The target was the divalent-cation tolerance protein CutA from Deefgea.

Target sequence: MTTPTEILIVWCNCPDHATATHLASGLVKEKLAACVNVLPAVESIYHWENRLENATEVPLMIKTTRANYCQLENWLQTHHPYTIAEIIATPVTAGLPAYLNWVRTATAENI

Starting minibinder sequence: SNEERIERAERELRRLIAEFRREVERAEEEDFERLKKKGKELFAKAHRAAKRLGAPERFAPLFMEILELFDQLAEKEKEYRRRKNQ

Predicted starting complex, target first:
Amino acid sequence: MTTPTEILIVWCNCPDHATATHLASGLVKEKLAACVNVLPAVESIYHWENRLENATEVPLMIKTTRANYCQLENWLQTHHPYTIAEIIATPVTAGLPAYLNWVRTATAENI
Amino acid sequence: SNEERIERAERELRRLIAEFRREVERAEEEDFERLKKKGKELFAKAHRAAKRLGAPERFAPLFMEILELFDQLAEKEKEYRRRKNQ
Repeated sequence: MTTPTEILIVWCNCPDHATATHLASGLVKEKLAACVNVLPAVESIYHWENRLENATEVPLMIKTTRANYCQLENWLQTHHPYTIAEIIATPVTAGLPAYLNWVRTATAENI
Repeated sequence: SNEERIERAERELRRLIAEFRREVERAEEEDFERLKKKGKELFAKAHRAAKRLGAPERFAPLFMEILELFDQLAEKEKEYRRRKNQ
């Protein structure tokens, strides 16, 4: 029985839509993610080397499991074009049980 | 003109991508980390050129070529690890 805390939402920003789509497809094909939403572009504002920077980025909202997180992170580090990619995860604290179970089965090799 | 600047940038990037492709094809264990870094620097160069010249659609195919080479390099590294663990 899959509980909500076994499911993660992982966020990762990409430099453009084509990159976002490429990475999203790769994650799903490798069964590292059940689903990846490619979101509308955002404006990212941050300090870099003592300058205020503004960049347009395309976020990925990735649904996966705690069991896959380390492999997912390693895959993104290898395939993502940034040297330091934004990869952060939040636990799902509640969800429709059938949906949560689907996330687990879609990313499982042995089921 | 801007079109001439775009064409020059495209030619230079295609040359660099072709060189990177050859290095990926010939890559051995000692090359993997260097080529990963080189590929990300090349992507950053292409992305900066597209932004500077206001022509993202002209450079998008080059981004995809570089990302596909990341996939190839990753697969070569996986195969090397599999053999080493035998």

All structures were computed, and every effect on binding was judged from those models rather than measured.

The first mutant combined F43Y, L67F and F70I, and the call was that predicted binding went sharply down. In the starting design, binder Phe43, Leu67 and Phe70 all rested against target Pro81, with Leu67 also reaching target Thr19 and His22. The mutant could not be placed reliably on the target, so there were no new contacts to read. An added hydroxyl and an extra ring may have crowded this nonpolar cluster. The starting design remained the parent.

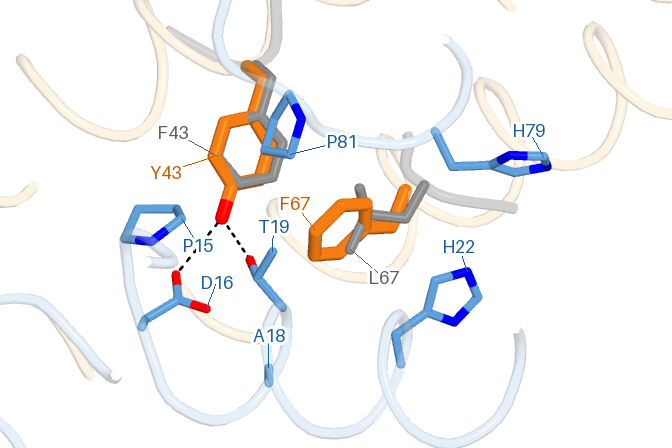
L67F and F43Y near target Pro15, Thr19, His22 and Pro81, with old side chains in gray, new ones in orange and target residues in blue. Only one of the repeated predictions is pictured each time, with dashes for its possible hydrogen bonds; the description keeps to bonds found in a majority of the models.

When introduced alone, L67H was predicted to impair binding severely. The histidine, on binder helix 3, kept leucine's contacts with target Thr19, His22 and Pro81 and added a hydrogen bond to Thr19. However, binder Met64 lost target Ala18, and binder Phe70 lost target His79. The site probably favored leucine's shape and nonpolar surface over an extra hydrogen bond. The substitution was dropped.

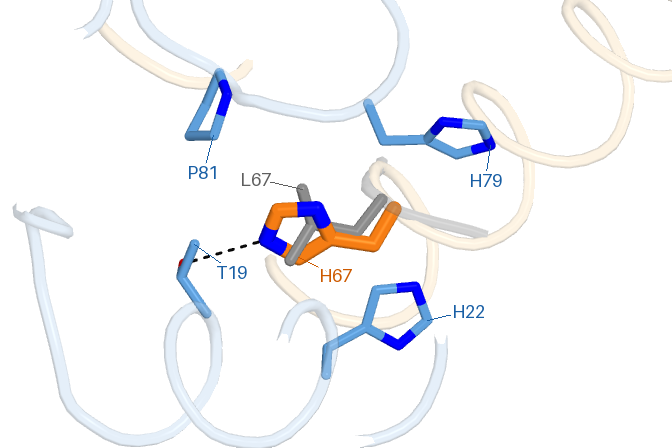
L67H with target Thr19, His22, His79 and Pro81.

Together, A60K, I66L and F70I made the binder engage the target better in the prediction. On helix 3, Ile70 kept the contacts that phenylalanine had made with target His79 and Pro81. Lys60 grazed target Ala18, where alanine had made no lasting contact, and position 66 stayed off the target. Binder Lys40 gained a hydrogen bond to the backbone of target His80, and binder Asp71 met target His79. The smaller residue at 70 may have let its neighbors settle closer, though its effect was not isolated. This mutant became the parent.

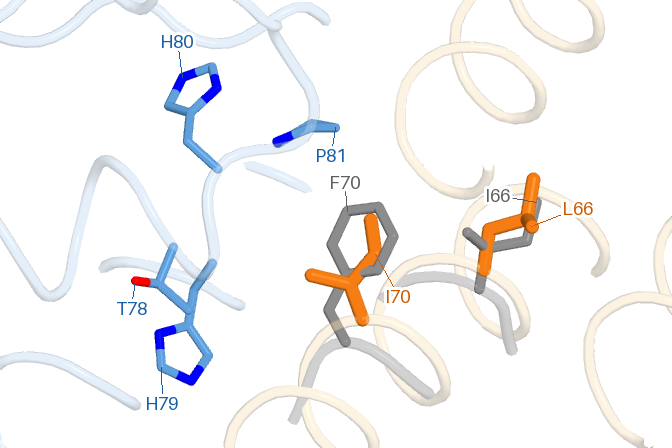
F70I and I66L with target Thr78, His79, His80 and Pro81.

Predicted binding after H47S, L67M and A74V deteriorated greatly. In the parent, binder His47 hydrogen-bonded to the backbone of target Pro15, Leu67 lay against target Thr19, His22 and Pro81, and Ala74 touched target His79. No trustworthy arrangement of the mutant complex emerged, so the loss could not be traced to a particular contact or substitution. None was kept.

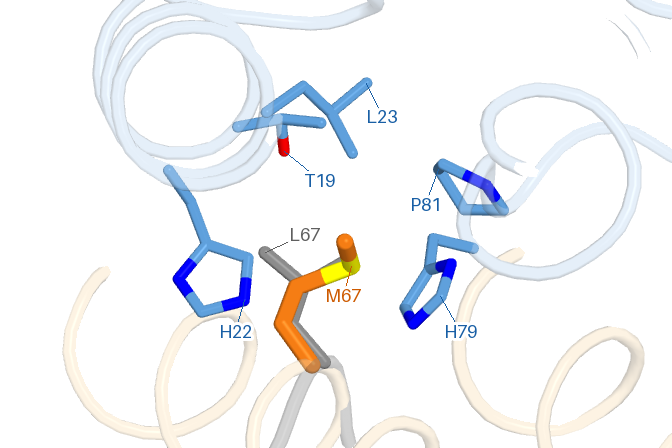
L67M with target Thr19, His22, Leu23, His79 and Pro81.

The call for D71Y was that predicted binding went down. Binder Asp71 had hydrogen-bonded to target His22 while touching target His79, and tyrosine kept only the His79 contact. Binder Glu75 also ended up near target Glu30, bringing negative charges together. The missing bond and this repulsion plausibly both contributed, and Asp71 was retained.

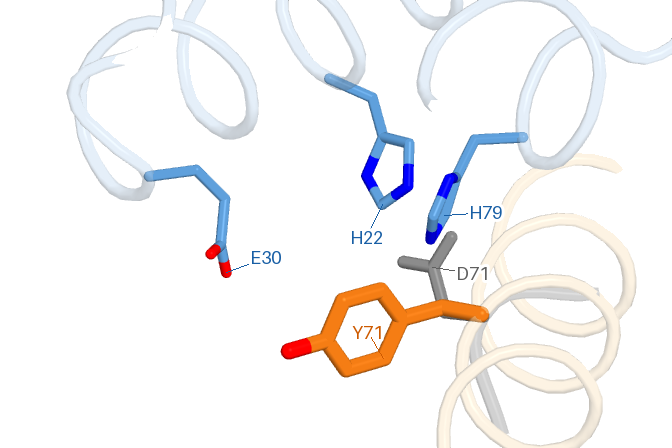
D71Y with target His22, Glu30 and His79.

When introduced into the parent, F43A greatly impaired modelled binding. The phenyl ring on binder helix 2 had spanned target Pro15 and Pro81, whereas alanine only brushed Pro81. Binder His47 also lost its hydrogen bond to the target Pro15 backbone. Binder Phe63 picked up a contact with Pro81, apparently without making up the difference. Aromatic rings sit well against prolines, and removing that surface was the likely cost. Phe43 stayed.

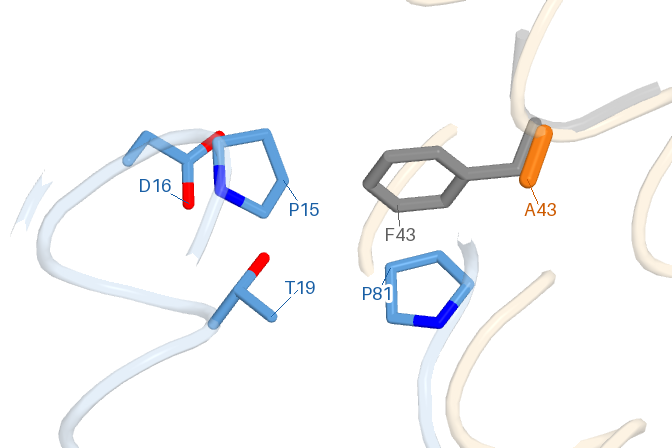
F43A with target Pro15, Asp16, Thr19 and Pro81.

The combination of K60R, I70V and D71E made the design bind far worse in the prediction. Binder Arg60 met target Ala18 more fully than lysine had. But Val70 gave up isoleucine's packing against target His79 and Pro81 for glancing contacts with Thr78 and His79, and Glu71 lost aspartate's hydrogen bond to target His22. The bond from binder His47 to target Pro15 also disappeared. Each substitution preserved chemical character, suggesting that side-chain length mattered at 70, 71 or both. The parent was unchanged.

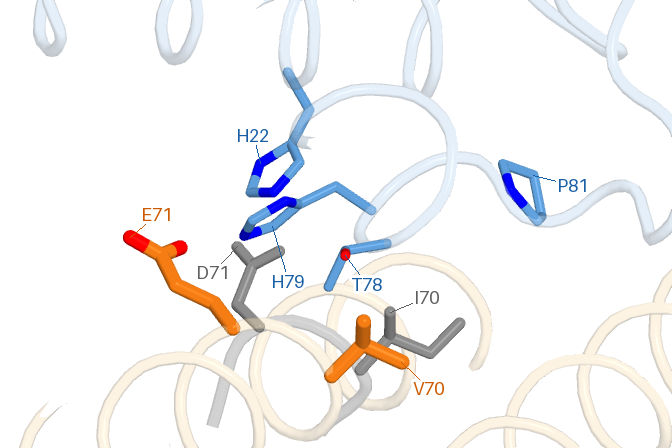
D71E and I70V with target His22, Thr78, His79 and Pro81.

Computed binding after L67Q, D71P and A74L fell steeply. These helix 3 positions had faced target Thr19, His22, His79 and Pro81, but the mutant's placement was too uncertain to assign contacts. Proline could have distorted the helix, glutamine put a polar group in leucine's place, and leucine at 74 added bulk. Their effects could not be separated, and all were discarded.

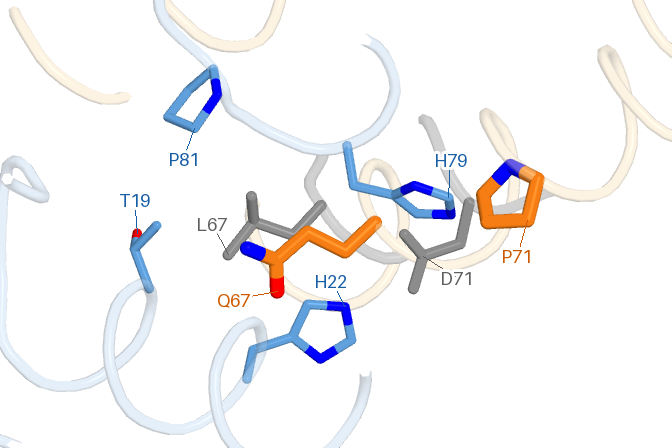
L67Q and D71P with target Thr19, His22, His79 and Pro81.

For G39Y, the call was that predicted binding went up. Gly39 on binder helix 2 had made no stable target contact. Tyrosine lay against target His79 and Pro81 and hydrogen-bonded to the His79 backbone. Binder Lys36 and Ile70 gained contacts with target Thr78, and binder Lys78 formed a salt bridge with target Glu30. These gains apparently outweighed losing the binder's His47 hydrogen bond to target Pro15, its Met64 packing against Ala18 and its Leu67 packing against Pro81. G39Y was carried forward.

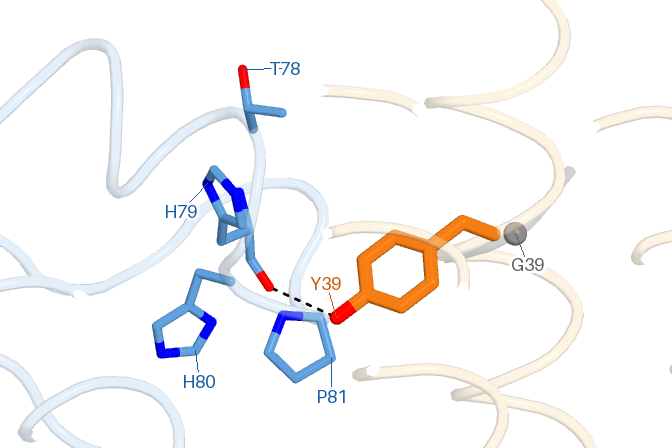
G39Y with target Thr78, His79, His80 and Pro81.

When introduced into this new parent, E10L, Y39G and I70F were predicted to weaken binding greatly. Gly39 lost everything tyrosine had contributed, and Phe70 touched target Pro81 in place of isoleucine's partners, Thr78 and His79. Position 10 on helix 1 remained off the interface. The target contacts of binder Lys36 and Lys78 vanished, although the His47 hydrogen bond and the Leu67 contact with target Pro81 returned. Undoing the earlier changes at 39 and 70 was the probable cause, and the mutant was set aside.

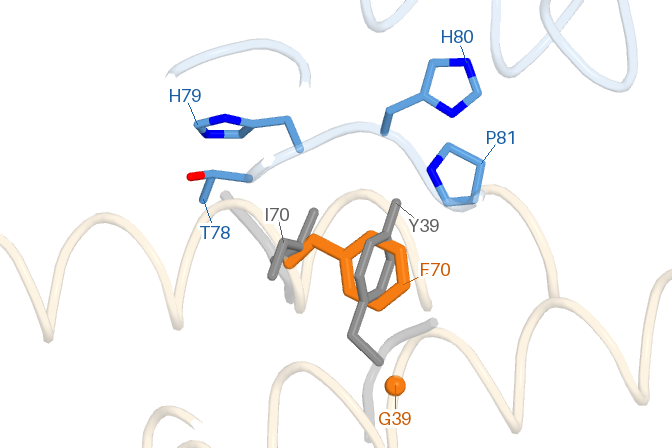
I70F and Y39G with target Thr78, His79, His80 and Pro81.

F63K, M64I and Q72R, all on helix 3, made the design a better predicted binder. Phe63 had only skimmed target Asp16, while Lys63 formed a salt bridge with it. Met64 had lightly touched target Ala18 and His22, and Ile64 brushed just Ala18. Position 72 had no lasting partner before or after. The backbone of binder Leu67 also gained a hydrogen bond to target His22. Pairing a positive charge with Asp16 seemed the likeliest benefit, but it was not tested alone. All three substitutions entered the parent.

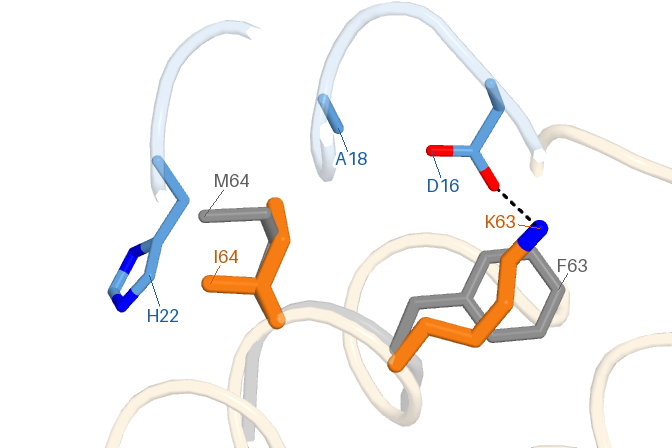
M64I and F63K with target Asp16, Ala18 and His22.

Predicted binding after K78E remained comparable. Binder Lys78 had formed a salt bridge with target Glu30, and glutamate made no persistent target contact. That bridge therefore seemed to contribute little, as is common for charge pairs exposed to water. The parent kept Lys78.

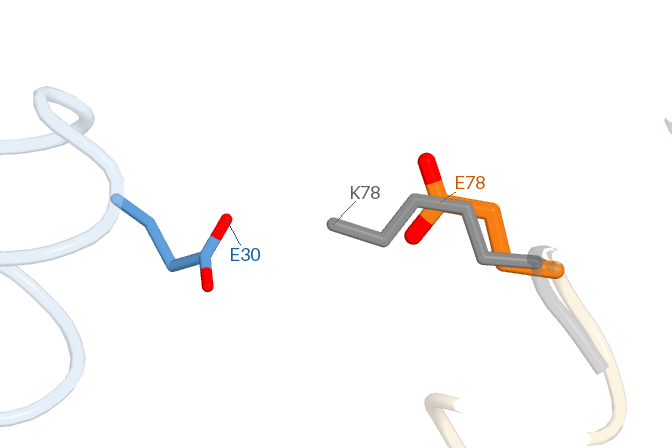
Binder substitution K78E with target Glu30.

The call for E10L, E33A and K76I was that predicted binding stayed flat. These positions, on binder helices 1, 2 and 3 respectively, did not engage the target with either the old or the new side chains. The result also suggested that E10L had not driven the earlier loss alongside Y39G and I70F. None was adopted.

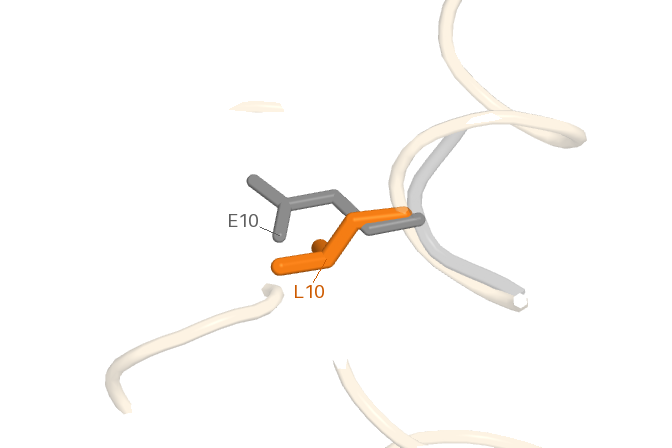
E10L, with no target residue near enough to be drawn.

When introduced together, L67M, D71N and A74E strongly impaired computed binding. Met67 still touched target Thr19 and His22 but lacked the backbone hydrogen bond to His22, and binder Ile70 lost target His79. Yet Asn71 kept aspartate's bond to His22, both Asn71 and Glu74 gained hydrogen bonds to His79, and binder Lys60 settled against target Ala18. The contacts did not readily explain so large a drop. The parent stood.

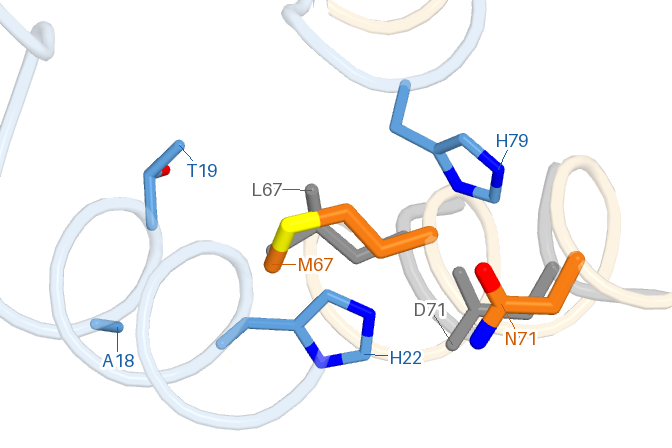
L67M and D71N with target Ala18, Thr19, His22 and His79.

Y39R made the design bind the target worse in the model. Arginine hydrogen-bonded to the backbone of target Thr78, His79 and His80 but did not reproduce tyrosine's packing against His79 and Pro81. Hydrogen bonds from binder Lys40 to target His80 and from the binder Leu67 backbone to target His22 were also lost. An aromatic face appeared more useful here than additional polar bonds, and Tyr39 was retained.

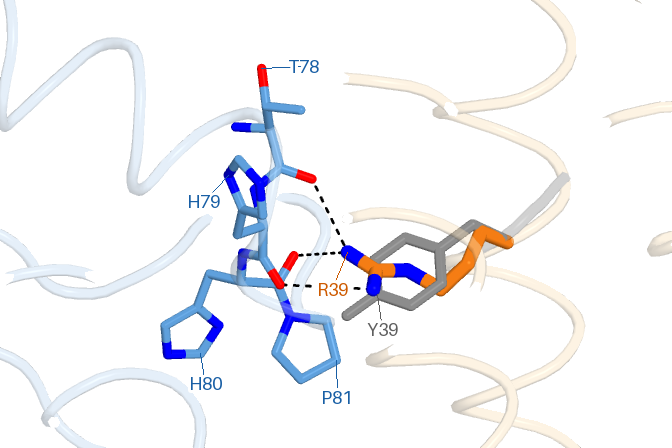
Y39R with target Thr78, His79, His80 and Pro81.

Expected binding after F43L, K63Y and I70Q deteriorated sharply. The substitutions removed the ring that had covered target Pro15 and Pro81, the charge paired with target Asp16, and the nonpolar side chain beside target Thr78 and His79. Any of these could have mattered, but the prediction gave no dependable binding geometry to examine. The mutant was not kept.

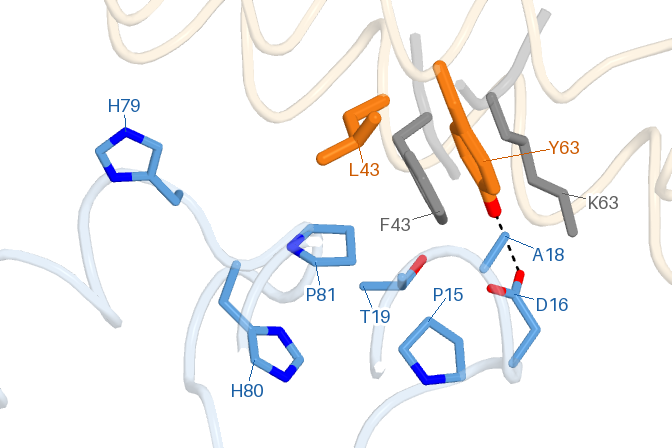
F43L and K63Y with target Pro15, Asp16, Thr19 and Pro81.

For K40P, K63R and E68Q, the call was that predicted binding went far down. Binder Lys40 had hydrogen-bonded to the backbone of target Gln77, His80 and Tyr82 while lying against Pro81. Proline made none of those bonds and only grazed target Pro81, Tyr82 and Thr83. Arg63 preserved the salt bridge with target Asp16, Gln68 brushed target His22 as glutamate had, and binder Tyr39 gained a contact with target His80. K40P, which could also have disturbed helix 2, was the main suspect, though it was not isolated. The parent was retained.

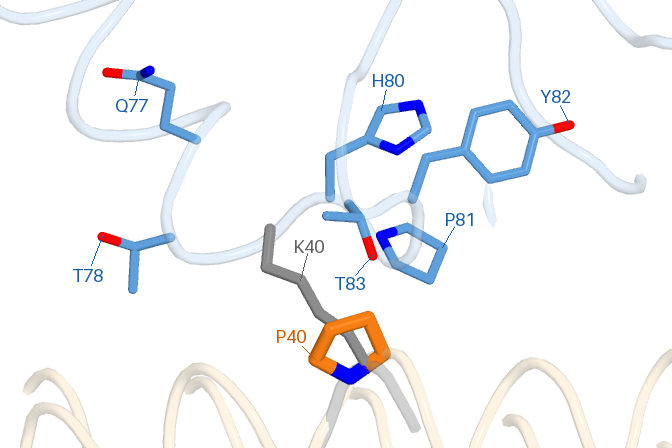
K40P with target Gln77, His80, Pro81, Tyr82 and Thr83.

The best design carried G39Y, A60K, F63K, M64I, I66L, F70I and Q72R. It was predicted to bind far better than the starting design, with a confidently modelled interface.

Final sequence: SNEERIERAERELRRLIAEFRREVERAEEEDFERLKKKYKELFAKAHRAAKRLGAPERFKPLKIELLELIDRLAEKEKEYRRRKNQ

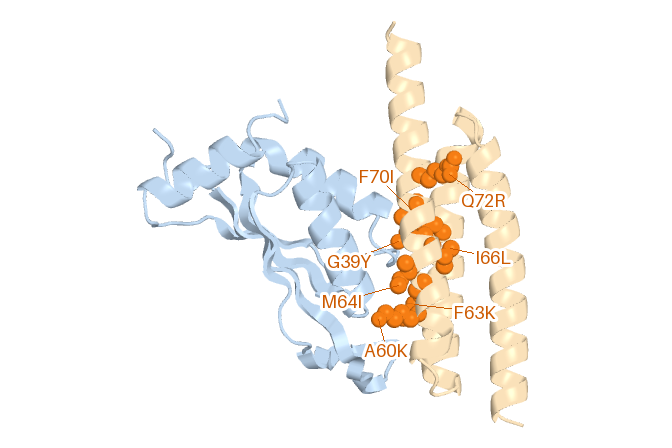
The whole final complex, with the target in pale blue, the binder in pale orange and side chains that differ from the start as orange spheres.

Overall, the predictions favored a binder that covered the target's Gln77 to Tyr82 stretch and Pro15 with nonpolar surface while hydrogen-bonding to the backbone of that stretch. On binder helix 2, this meant aromatic rings at 39 and 43: tyrosine against target His79 and Pro81, and phenylalanine across Pro15 and Pro81. On helix 3, it meant leucine at 67 against target Thr19 and His22, and a short acidic side chain at 71 bonding to His22. Single substitutions supported each of these choices. Evidence from combined substitutions also favored lysine at 40 to reach the target backbone, isoleucine at 70 beside target Thr78 and His79, and a positive charge at 63 opposite target Asp16. The salt bridge to target Glu30 appeared dispensable, and binder positions 10, 33 and 76 tolerated change.

The predictions argued against removing the ring at 39 or 43, replacing Leu67 or enlarging Asp71 and, less directly, against prolines in the contacting helices. They also disfavored trading well-fitted packing for extra hydrogen bonds.